Design review: a heavy and light chain Fv against a Mor transcription activator family protein

The target was a Mor transcription activator family protein from Eubacteriales, possibly one domain of it; the family takes its name from a DNA-binding activator of phage Mu.

Target sequence: MKYVKAHDVLPEEMVKILQEYVDGKYLYIPRKDENHKSWGEESGIRGSLKIRNNEIYKKYMDGATITELTQEYYLSEKSIRRIISKEKLLCS

Starting antibody, heavy and light variable domains: VH: QVQLQQPGTELVKPGASVKLSCKASGYTFTEYFIHWVKQRPGQGLEWIGHINANIGSTNYNEKFKRMATLTVDKSSSTAYMQLSSLTSEDSAVYYCARTSVENKQGMDYWGQGTSVTVSS VL: EIQMTQTTSSLSASLGDRVTISCRASQDISSYLNWYQQKPDGTVKLLIYYASKLASGVPSRFSGSGSGTDYSLTISNLEQEDIATYFCQQSYTTSGTFGGGTKLEIK

Backbone model:
């Protein structure tokens, strides 16, 4: 099994952040996969995305246009539309 | 059949306020924004603002923020625009129109407009 | 804010003609462009949304085209009922700026 030391590939500040969650252990980082999601994970990066997506939906319901949202959040129109559709299902 | 009903005329003295109504029928009121649009005689169309008929959130054209207030009454399916501190520059036809909150595909139905005359 | 320009303020055409009305945006609006018809009695109706999509109940002699900053409304086989003023509107931003309008008359 092949392992990489965190200090060899990540900035020191990032290593310090990781140590808040996993200290002195091995961490598996999966391949980049846009559809990979963990049920119930609400903290860290995934928690921030969940908050962001809810914010996008609220702004859309308040009257923001698709294009205004793409510019504000640096996402494609397709991504904005997908986020809105999914958030609508969560906010019945 | 979708309808947005507006009174035809309003006469107002300078410095007064007026509250314009837009009564909706023939559709689910709470699924739409209600927009308000100004047209002075012989002039083009000018967007004033809109309101989400369900949640009451508003957006205003900066030009109109100080004088226009948008509200809704969900129980009567009626949108209102209050215009305050009126001057002769505010004499115009005021339209209401709707857009779907979900798809925002243009203002597909318009009221007939209310002609507001501000005169001393 | 996004300025919408209709340089032709009025035009005349004969029954049966094909007419084209132009609209230019001050920036790219990515086809978020609507066309409205205002009849002489003040009645306003949506003709075209998203640059080229025909609104419900609108005759197929109306069509829209364009992209980026330049858009057009085309009326083929002009009829008497097409006497109206035509407005473009951007829906790229919430404020929804209108063009100045093009008045169409039948000669």
């Amino acid at each position: 099994m092949k392992y990489v030391k965190a200090h060899d590939v990540l900035p020191e500040e990032m290593v310090k952040i990781l140590q808040e969650y996993v200290d002195g252990k091995y961490l598996y980082i999966p391949r980049k996969d846009e559809n990979h999601k963990s049920w119930g994970e609400e903290s860290g990066i995934r928690g921030s995305l969940k908050i962001r997506n809810n914010e996008i939906y609220k702004k859309y319901m308040d009257g923001a246009t698709i294009t205004e949202l793409t510019q504000e959040y640096y996402l494609s129109e397709k991504s904005i539309r997908r986020i809105i559709s999914k958030e609508k299902l969560l906010c019945s | 059949q979708v309808q947005l009903q507006q009174p035809g005329t309003e006469l107002v003295k300078p410095g007064a306020s007026v509250k314009l109504s837009c009564k909706a029928s023939g559709y689910t009121f709470t699924e739409y924004f209600i927009h308000w649009v100004k047209q002075r005689p012989g002039q083009g169309l000018e967007w004033i603002g809109h309101i989400n008929a369900n949640i009451g959130s508003t957006n205003y054209n900066e030009k109109f923020k100080r004088m226009a207030t948008l509200t809704v009454d969900k129980s009567s399916s009626t949108a209102y625009m209050q215009l305050s501190s009126l001057t002769s520059e505010d004499s115009a036809v005021y339209y209401c129109a709707r857009t779907s909150v979900e798809n925002k595909q243009g203002m597909d139905y318009w009221g007939q407009g209310t002609s507001v005359t501000v005169s001393s | 804010e996004i300025q919408m320009t209709q340089t032709t303020s009025s035009l005349s055409a004969s029954l049966g003609d094909r007419v084209t009305i132009s609209c230019r945006a001050s920036q790219d609006i990515s086809s978020y462009l609507n066309w409205y018809q205002q009849k002489p009695d003040g009645t306003v109706k949506l003709l075209i949304y998203y640059a080229s999509k025909l609104a419900s109940g609108v005759p197929s002699r109306f069509s829209g085209s364009g992209s980026g900053t330049d858009y057009s409304l085309t009326i083929s086989n002009l009829e008497q009922e097409d006497i109206a003023t035509y407005f473009c509107q951007q829906s790229y931003t919430t404020s929804g700026t209108f063009g100045g309008g093009t008045k169409l008359e039948i000669k």

Residues are numbered sequentially along each chain, not by an antibody scheme. Every structure and outcome described here was computed, none was measured, and whether any of these designs really binds is unknown.

The site was a run of helix ending near target Tyr60, Met61 and Asp62, a short loop of Gly63, Ala64 and Thr65, and helical residues beyond it, from Ile66 to Lys88. It mixed acids (Asp62, Glu68, Glu77), bases (Arg81, Lys88) and a few greasy side chains. In the starting model the heavy chain covered the helix end: Phe33 lay against Asp62 and Gly63, Asn52 and Asn59 hydrogen-bonded to the backbone of Met61 and Asp62, Ser57 bonded to the Asp62 side chain, Ile55 and Val101 touched Met61, Glu102 paired with Lys88, and Lys104 held the backbone of Tyr60. The light chain took the far side, with Tyr32 at Glu77 and Arg81, and Tyr92, Thr93 and Thr94 along Gly63 to Gln71.

1. The first mutant carried glutamate in place of light Thr94. Predicted affinity fell sharply, and the template stayed as it was. In CDR-L3, Thr94 had bonded through its side chain to the backbone of Gly63 and to Glu68, while its own backbone also bonded to Glu68. The model found no believable placement for the glutamate. A likely reason is charge: the substitution set a second acid beside target Glu68.

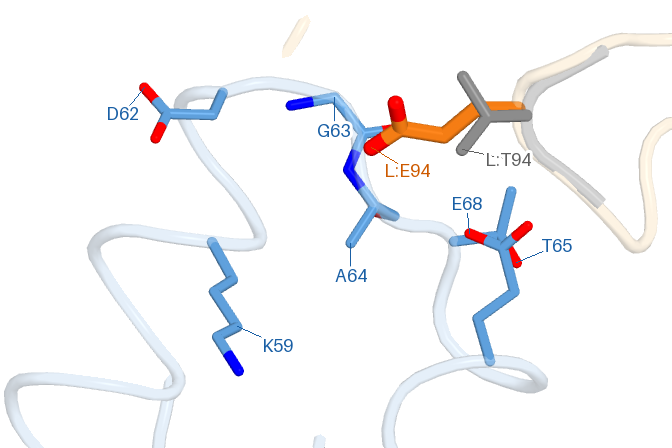
Light Thr94 (gray) and its glutamate replacement (orange) laid onto the earlier pose, with target residues including Gly63, Thr65 and Glu68 in blue. Throughout, dashed lines are the polar contacts of just the one model drawn; only those that persist from model to model count as bonds in the text.

2. Two CDR-H3 substitutions came next, phenylalanine in place of heavy Glu102 and arginine in place of heavy Lys104. Predicted affinity dropped by a large margin, so neither was kept. Glu102 had formed a salt bridge with Lys88 and a backbone bond to Tyr60; Lys104 had bonded to the backbone of Tyr60 and rested on Tyr60 and Gly63. With no trustworthy pose for the mutant, the new contacts could not be read. Loss of the acid facing Lys88 may have contributed, but the pair could not be separated here.

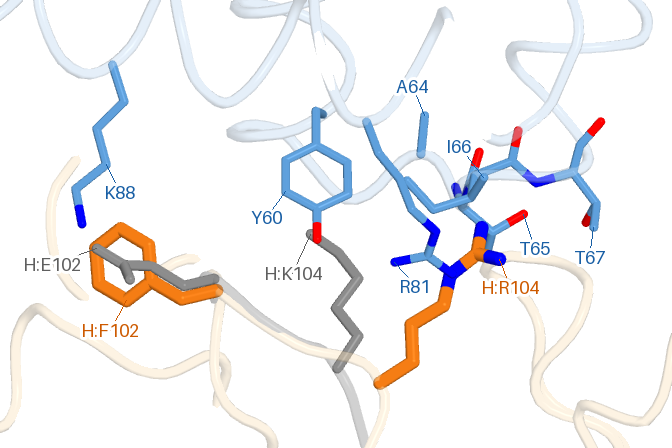
Heavy Glu102 to phenylalanine and Lys104 to arginine, laid onto the earlier pose, near target Tyr60, Ala64 and Lys88.

3. This mutant combined arginine in place of heavy Lys104, asparagine in place of light Tyr92 and arginine in place of light Thr93. Predicted affinity rose, and all three substitutions entered the template. Arg104 kept the bond to the backbone of Tyr60 and added one to that of Ala64. Asn92 kept a backbone bond to Thr65 and gained a bond to the Thr67 side chain, but gave up Gln71. Arg93 took over Gln71 while staying against Glu68, where its positive charge plausibly suits the acid. Small contacts from heavy His50 to Gly63 and light Tyr32 to Thr67 disappeared. The gain belonged to the set, not to any one member.

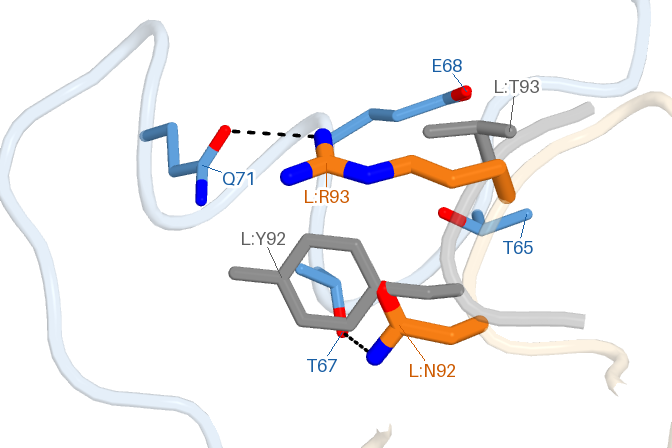
Light Tyr92 to asparagine and Thr93 to arginine, near target Thr65, Thr67, Glu68 and Gln71.

4. Glycine in place of light Ser91 was tried alone. Predicted affinity fell steeply, and the serine stayed. Position 91 sits in CDR-L3 yet only grazed Thr65, before and after. Elsewhere, heavy Glu102 lost its packing against Lys88 and light Tyr32 its packing against Glu77. These modest losses do not account for so large a drop.

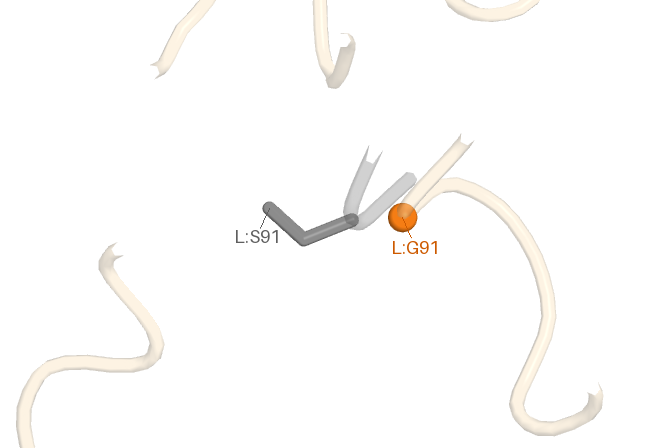
Light Ser91 to glycine, with no target residue close enough to be drawn.

5. Two CDR-H2 substitutions were then made together: tyrosine in place of heavy Ile55 and tyrosine in place of heavy Asn59. Predicted affinity held about level, and the template was not changed. Ile55 had brushed Met61 and Asp62, and Tyr55 did little more than brush Met61. Asn59 had bonded to the backbone of Asp62, whereas Tyr59 made no lasting contact. Losing that bond carried no visible net cost in this pair.

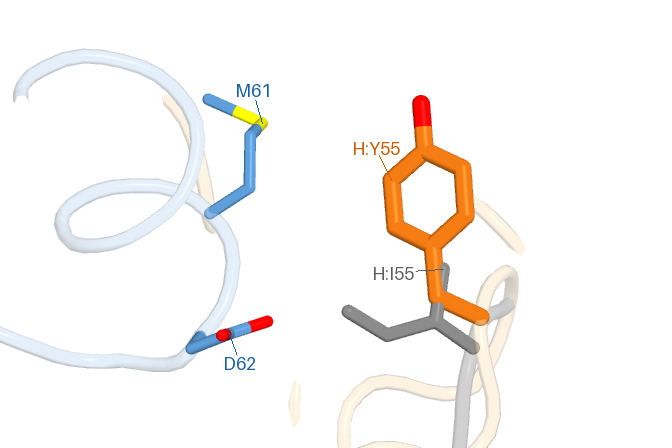
Heavy Ile55 to tyrosine, near target Met61 and Asp62.

6. Alanine in place of light Tyr50 altered CDR-L2. Predicted affinity rose, and Ala50 was carried forward. Neither the tyrosine nor the alanine had a steady contact with the target, so the interface offers no explanation for the gain.

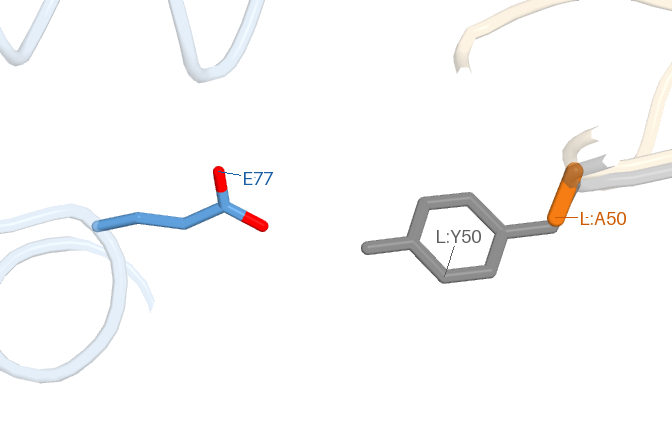
Light Tyr50 to alanine, with target Glu77 the nearest residue drawn.

7. Phenylalanine in place of heavy Glu102 returned, this time alone and in a template that already held Arg104. Predicted affinity fell far below the template, and Glu102 remained. Its salt bridge to Lys88 and backbone bond to Tyr60 were replaced by no dependable pose at all. One reading is that an uncharged ring could not make up for the lost charge pair.

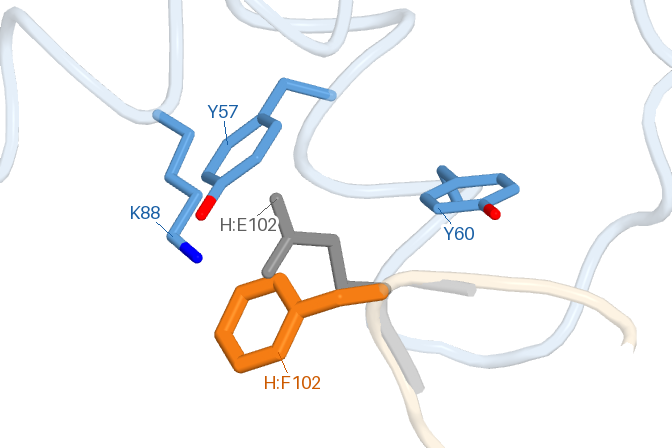
Heavy Glu102 to phenylalanine, laid onto the earlier pose, near target Tyr57, Tyr60 and Lys88.

8. The same phenylalanine in place of heavy Glu102 was then joined by aspartate in place of its neighbour, heavy Asn103. Predicted affinity rose, and both became part of the template. Phe102 kept the backbone bond to Tyr60 and exchanged the salt bridge for packing on Ile84, Ser85 and Lys88, a surface where a large nonpolar ring can plausibly pay its way. Residue 103 touched nothing on the target in either form. Since Phe102 alone had failed, the gain depended on having Asp103 beside it; the contacts do not show why, and Asp103 was not tested by itself.

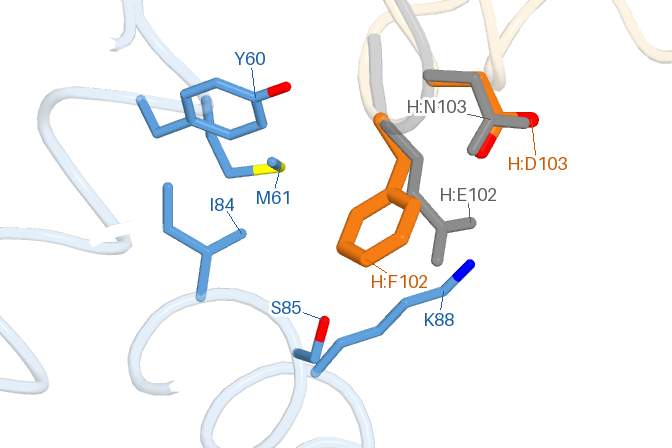
Heavy Glu102 to phenylalanine and Asn103 to aspartate, near target Tyr60, Ile84, Ser85 and Lys88.

9. Lysine in place of light Arg93 kept the positive charge in CDR-L3. Predicted affinity was essentially unchanged, and the arginine stayed. Both side chains lay against Glu68 and bonded to Gln71, which fits the idea that a long, positively charged chain is what this spot uses.

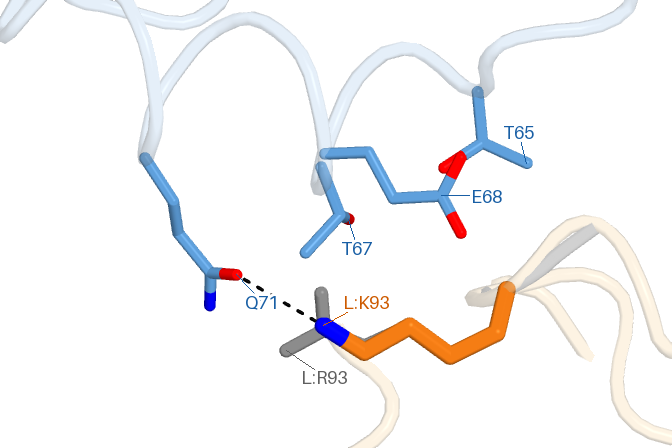
Light Arg93 to lysine, near target Thr65, Thr67, Glu68 and Gln71.

10. Tyrosine in place of light Asn92 restored the starting residue. Predicted affinity barely moved, and Asn92 was retained. The tyrosine recovered its bond to Gln71 and a second backbone bond, to Thr67, and light Tyr32 again touched Thr67; the asparagine's own bond to the Thr67 side chain was lost. The two sets of polar contacts appear roughly interchangeable.

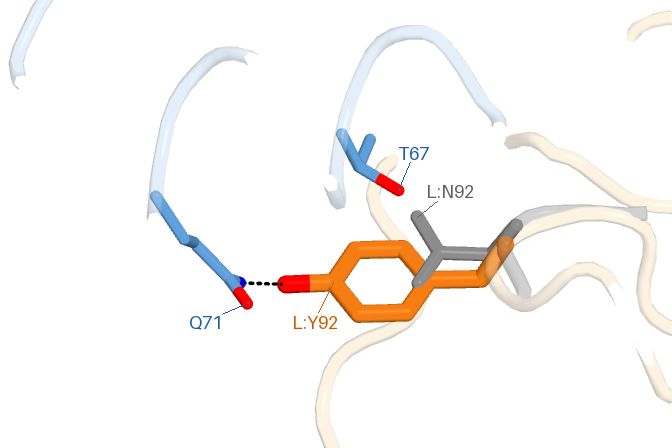
Light Asn92 to tyrosine, near target Thr67 and Gln71.

11. Three heavy-chain substitutions were combined: methionine in place of Ile55, tyrosine in place of Ser57 and isoleucine in place of Val101. Predicted affinity fell, plainly though not drastically, and none was kept. Met55 lost the contact with Met61, Tyr57 still lay on Asp62 but no longer bonded to it, and Ile101 kept Val101's packing on Met61. The missing polar bond to Asp62 may have mattered, though the three were never separated.

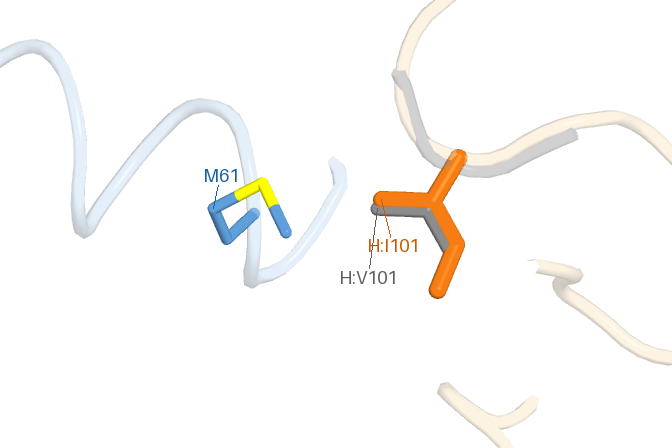
Heavy Val101 to isoleucine, near target Met61.

12. Another triple mutant had methionine in place of heavy His50, tyrosine in place of heavy Arg104 and asparagine in place of light Arg93. Predicted affinity collapsed, and the template stood. His50 had only skimmed Asp62 and Gly63, but Arg104 held the backbone of Tyr60 and Ala64, and Arg93 served Glu68 and Gln71. No pose was reliable enough to show what replaced them. Removing two positive charges at once is a plausible cause, with the blame unassigned.

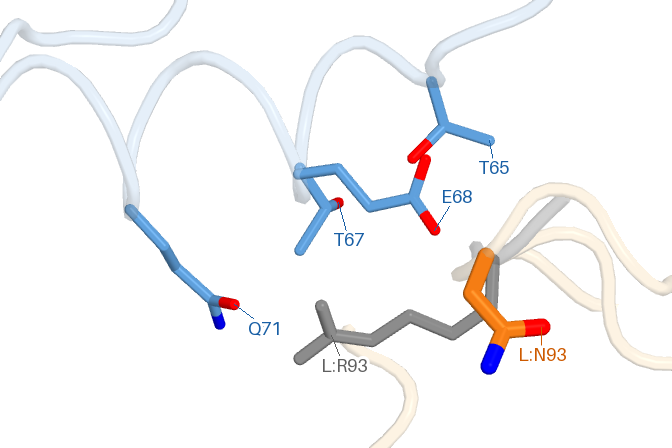
Light Arg93 to asparagine, near target Thr65, Thr67, Glu68 and Gln71.

13. Asparagine in place of heavy Phe102 was paired with tyrosine in place of light Thr94. Predicted affinity dropped severely, and both original residues remained. The template had Phe102 across Ile84, Ser85 and Lys88, and Thr94 bonded to Gly63 and Glu68; the mutant had no credible pose. A small polar side chain could hardly replace the ring's packing, and tyrosine is far bulkier than threonine, but the two effects cannot be divided.

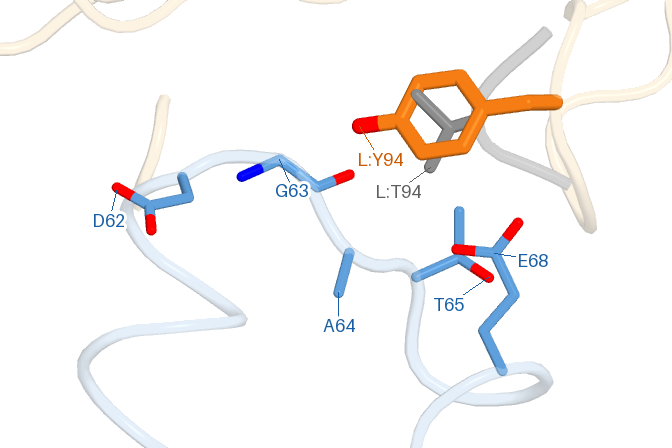
Light Thr94 to tyrosine, laid onto the earlier pose, near target Asp62, Gly63, Thr65 and Glu68.

14. Tyrosine in place of heavy Ile55 was tested again, now alone. Predicted affinity stayed about where it was, and Ile55 was left in place. Packing on Met61 shrank to a light touch, which suggests that this contact contributed little.

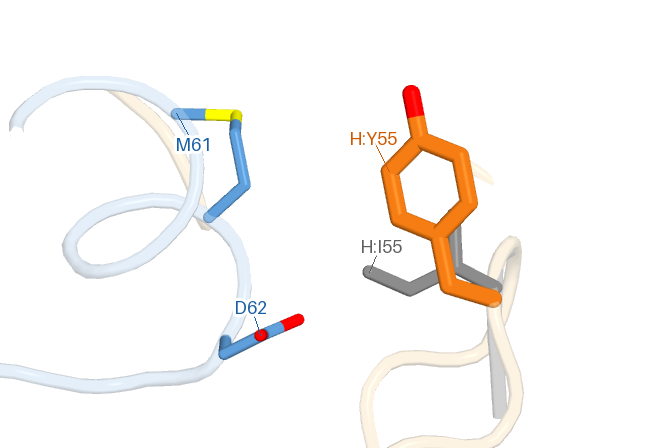
Heavy Ile55 to tyrosine, near target Met61 and Asp62.

15. Proline in place of heavy Val101 changed CDR-H3 next to Phe102. Predicted affinity fell heavily, and the valine was kept. Val101 had packed on Met61, while the proline mutant gave no pose worth trusting. Proline restricts the backbone, which may have disturbed the loop.

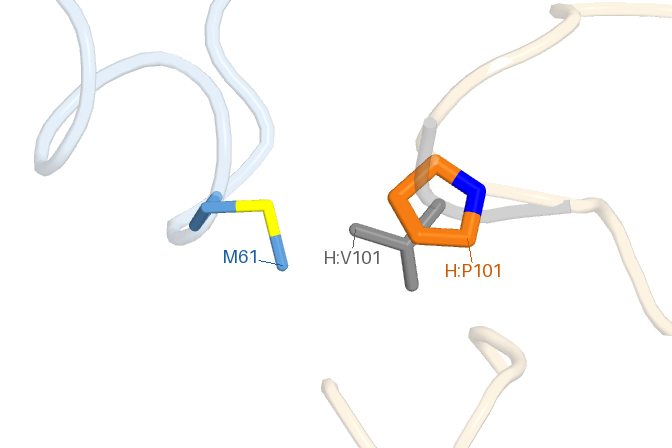
Heavy Val101 to proline, near target Met61.

16. Glycine in place of heavy Arg104 removed that side chain entirely. Predicted affinity fell by a wide margin, and the arginine stayed. Its bonds to the backbone of Tyr60 and Ala64 vanished, as glycine has no side chain to make them. Val101 gained a backbone bond to Tyr60 and Phe102 packed on Tyr60 while losing its own backbone bond there; these shifts evidently did not compensate.

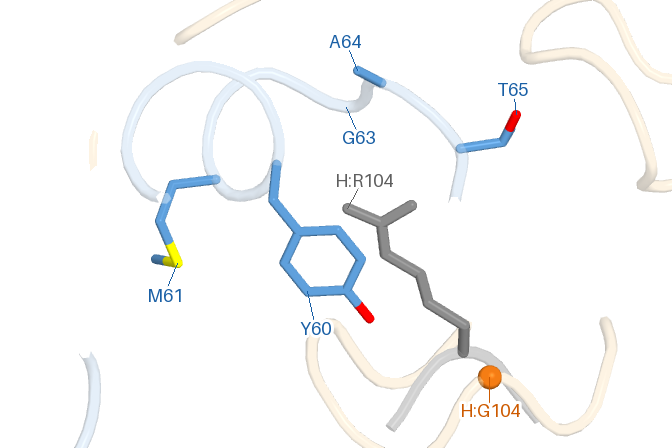
Heavy Arg104 to glycine, near target Tyr60, Met61, Gly63, Ala64 and Thr65.

The best design was therefore the template formed in the eighth trial, with heavy Phe102, Asp103 and Arg104 and light Ala50, Asn92 and Arg93. Its predicted affinity was far above that of the starting antibody, and its modelled interface was confident.

Final design, heavy and light variable domains: VH: QVQLQQPGTELVKPGASVKLSCKASGYTFTEYFIHWVKQRPGQGLEWIGHINANIGSTNYNEKFKRMATLTVDKSSSTAYMQLSSLTSEDSAVYYCARTSVFDRQGMDYWGQGTSVTVSS VL: EIQMTQTTSSLSASLGDRVTISCRASQDISSYLNWYQQKPDGTVKLLIYAASKLASGVPSRFSGSGSGTDYSLTISNLEQEDIATYFCQQSNRTSGTFGGGTKLEIK

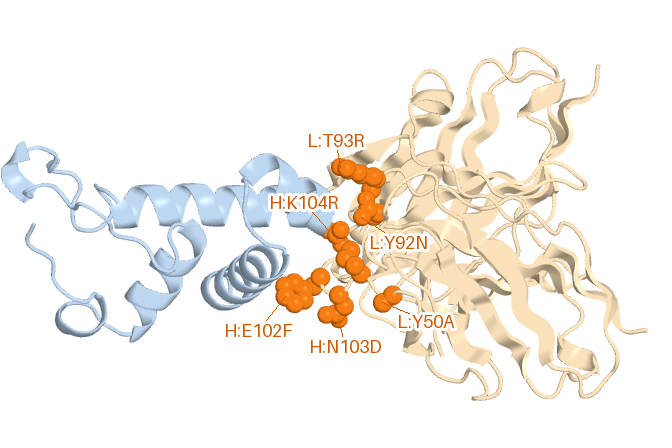
The whole final complex, with the target pale blue, the binder pale orange and the side chains that differ from the start as orange spheres.

What the predictions favored was a binder that gripped the Tyr60 to Thr65 stretch with polar side chains and reached out to the helices on either side. Heavy 104 wanted a long, positively charged side chain: glycine alone failed there, and tyrosine failed in company. Heavy 102 worked as glutamate facing Lys88, or as phenylalanine over Ile84, Ser85 and Lys88, but the phenylalanine succeeded only with Asp103 beside it. Heavy 101 suited a small nonpolar residue against Met61, and proline should be avoided. Heavy Ser57, bonded to Asp62, is best left alone, though its tyrosine replacement was tested only in a group.

On the light chain, position 94 favored threonine; glutamate failed by itself, near Glu68, and tyrosine failed alongside another change. Position 93 accepted arginine or lysine equally, in keeping with its acidic neighbour, while asparagine was seen only in a failed triple. Position 92 tolerated asparagine or tyrosine. Ser91 should be kept and Ala50 preferred, even though contacts explain neither. Heavy Ile55 could become tyrosine without predicted gain or loss, so effort is better spent elsewhere.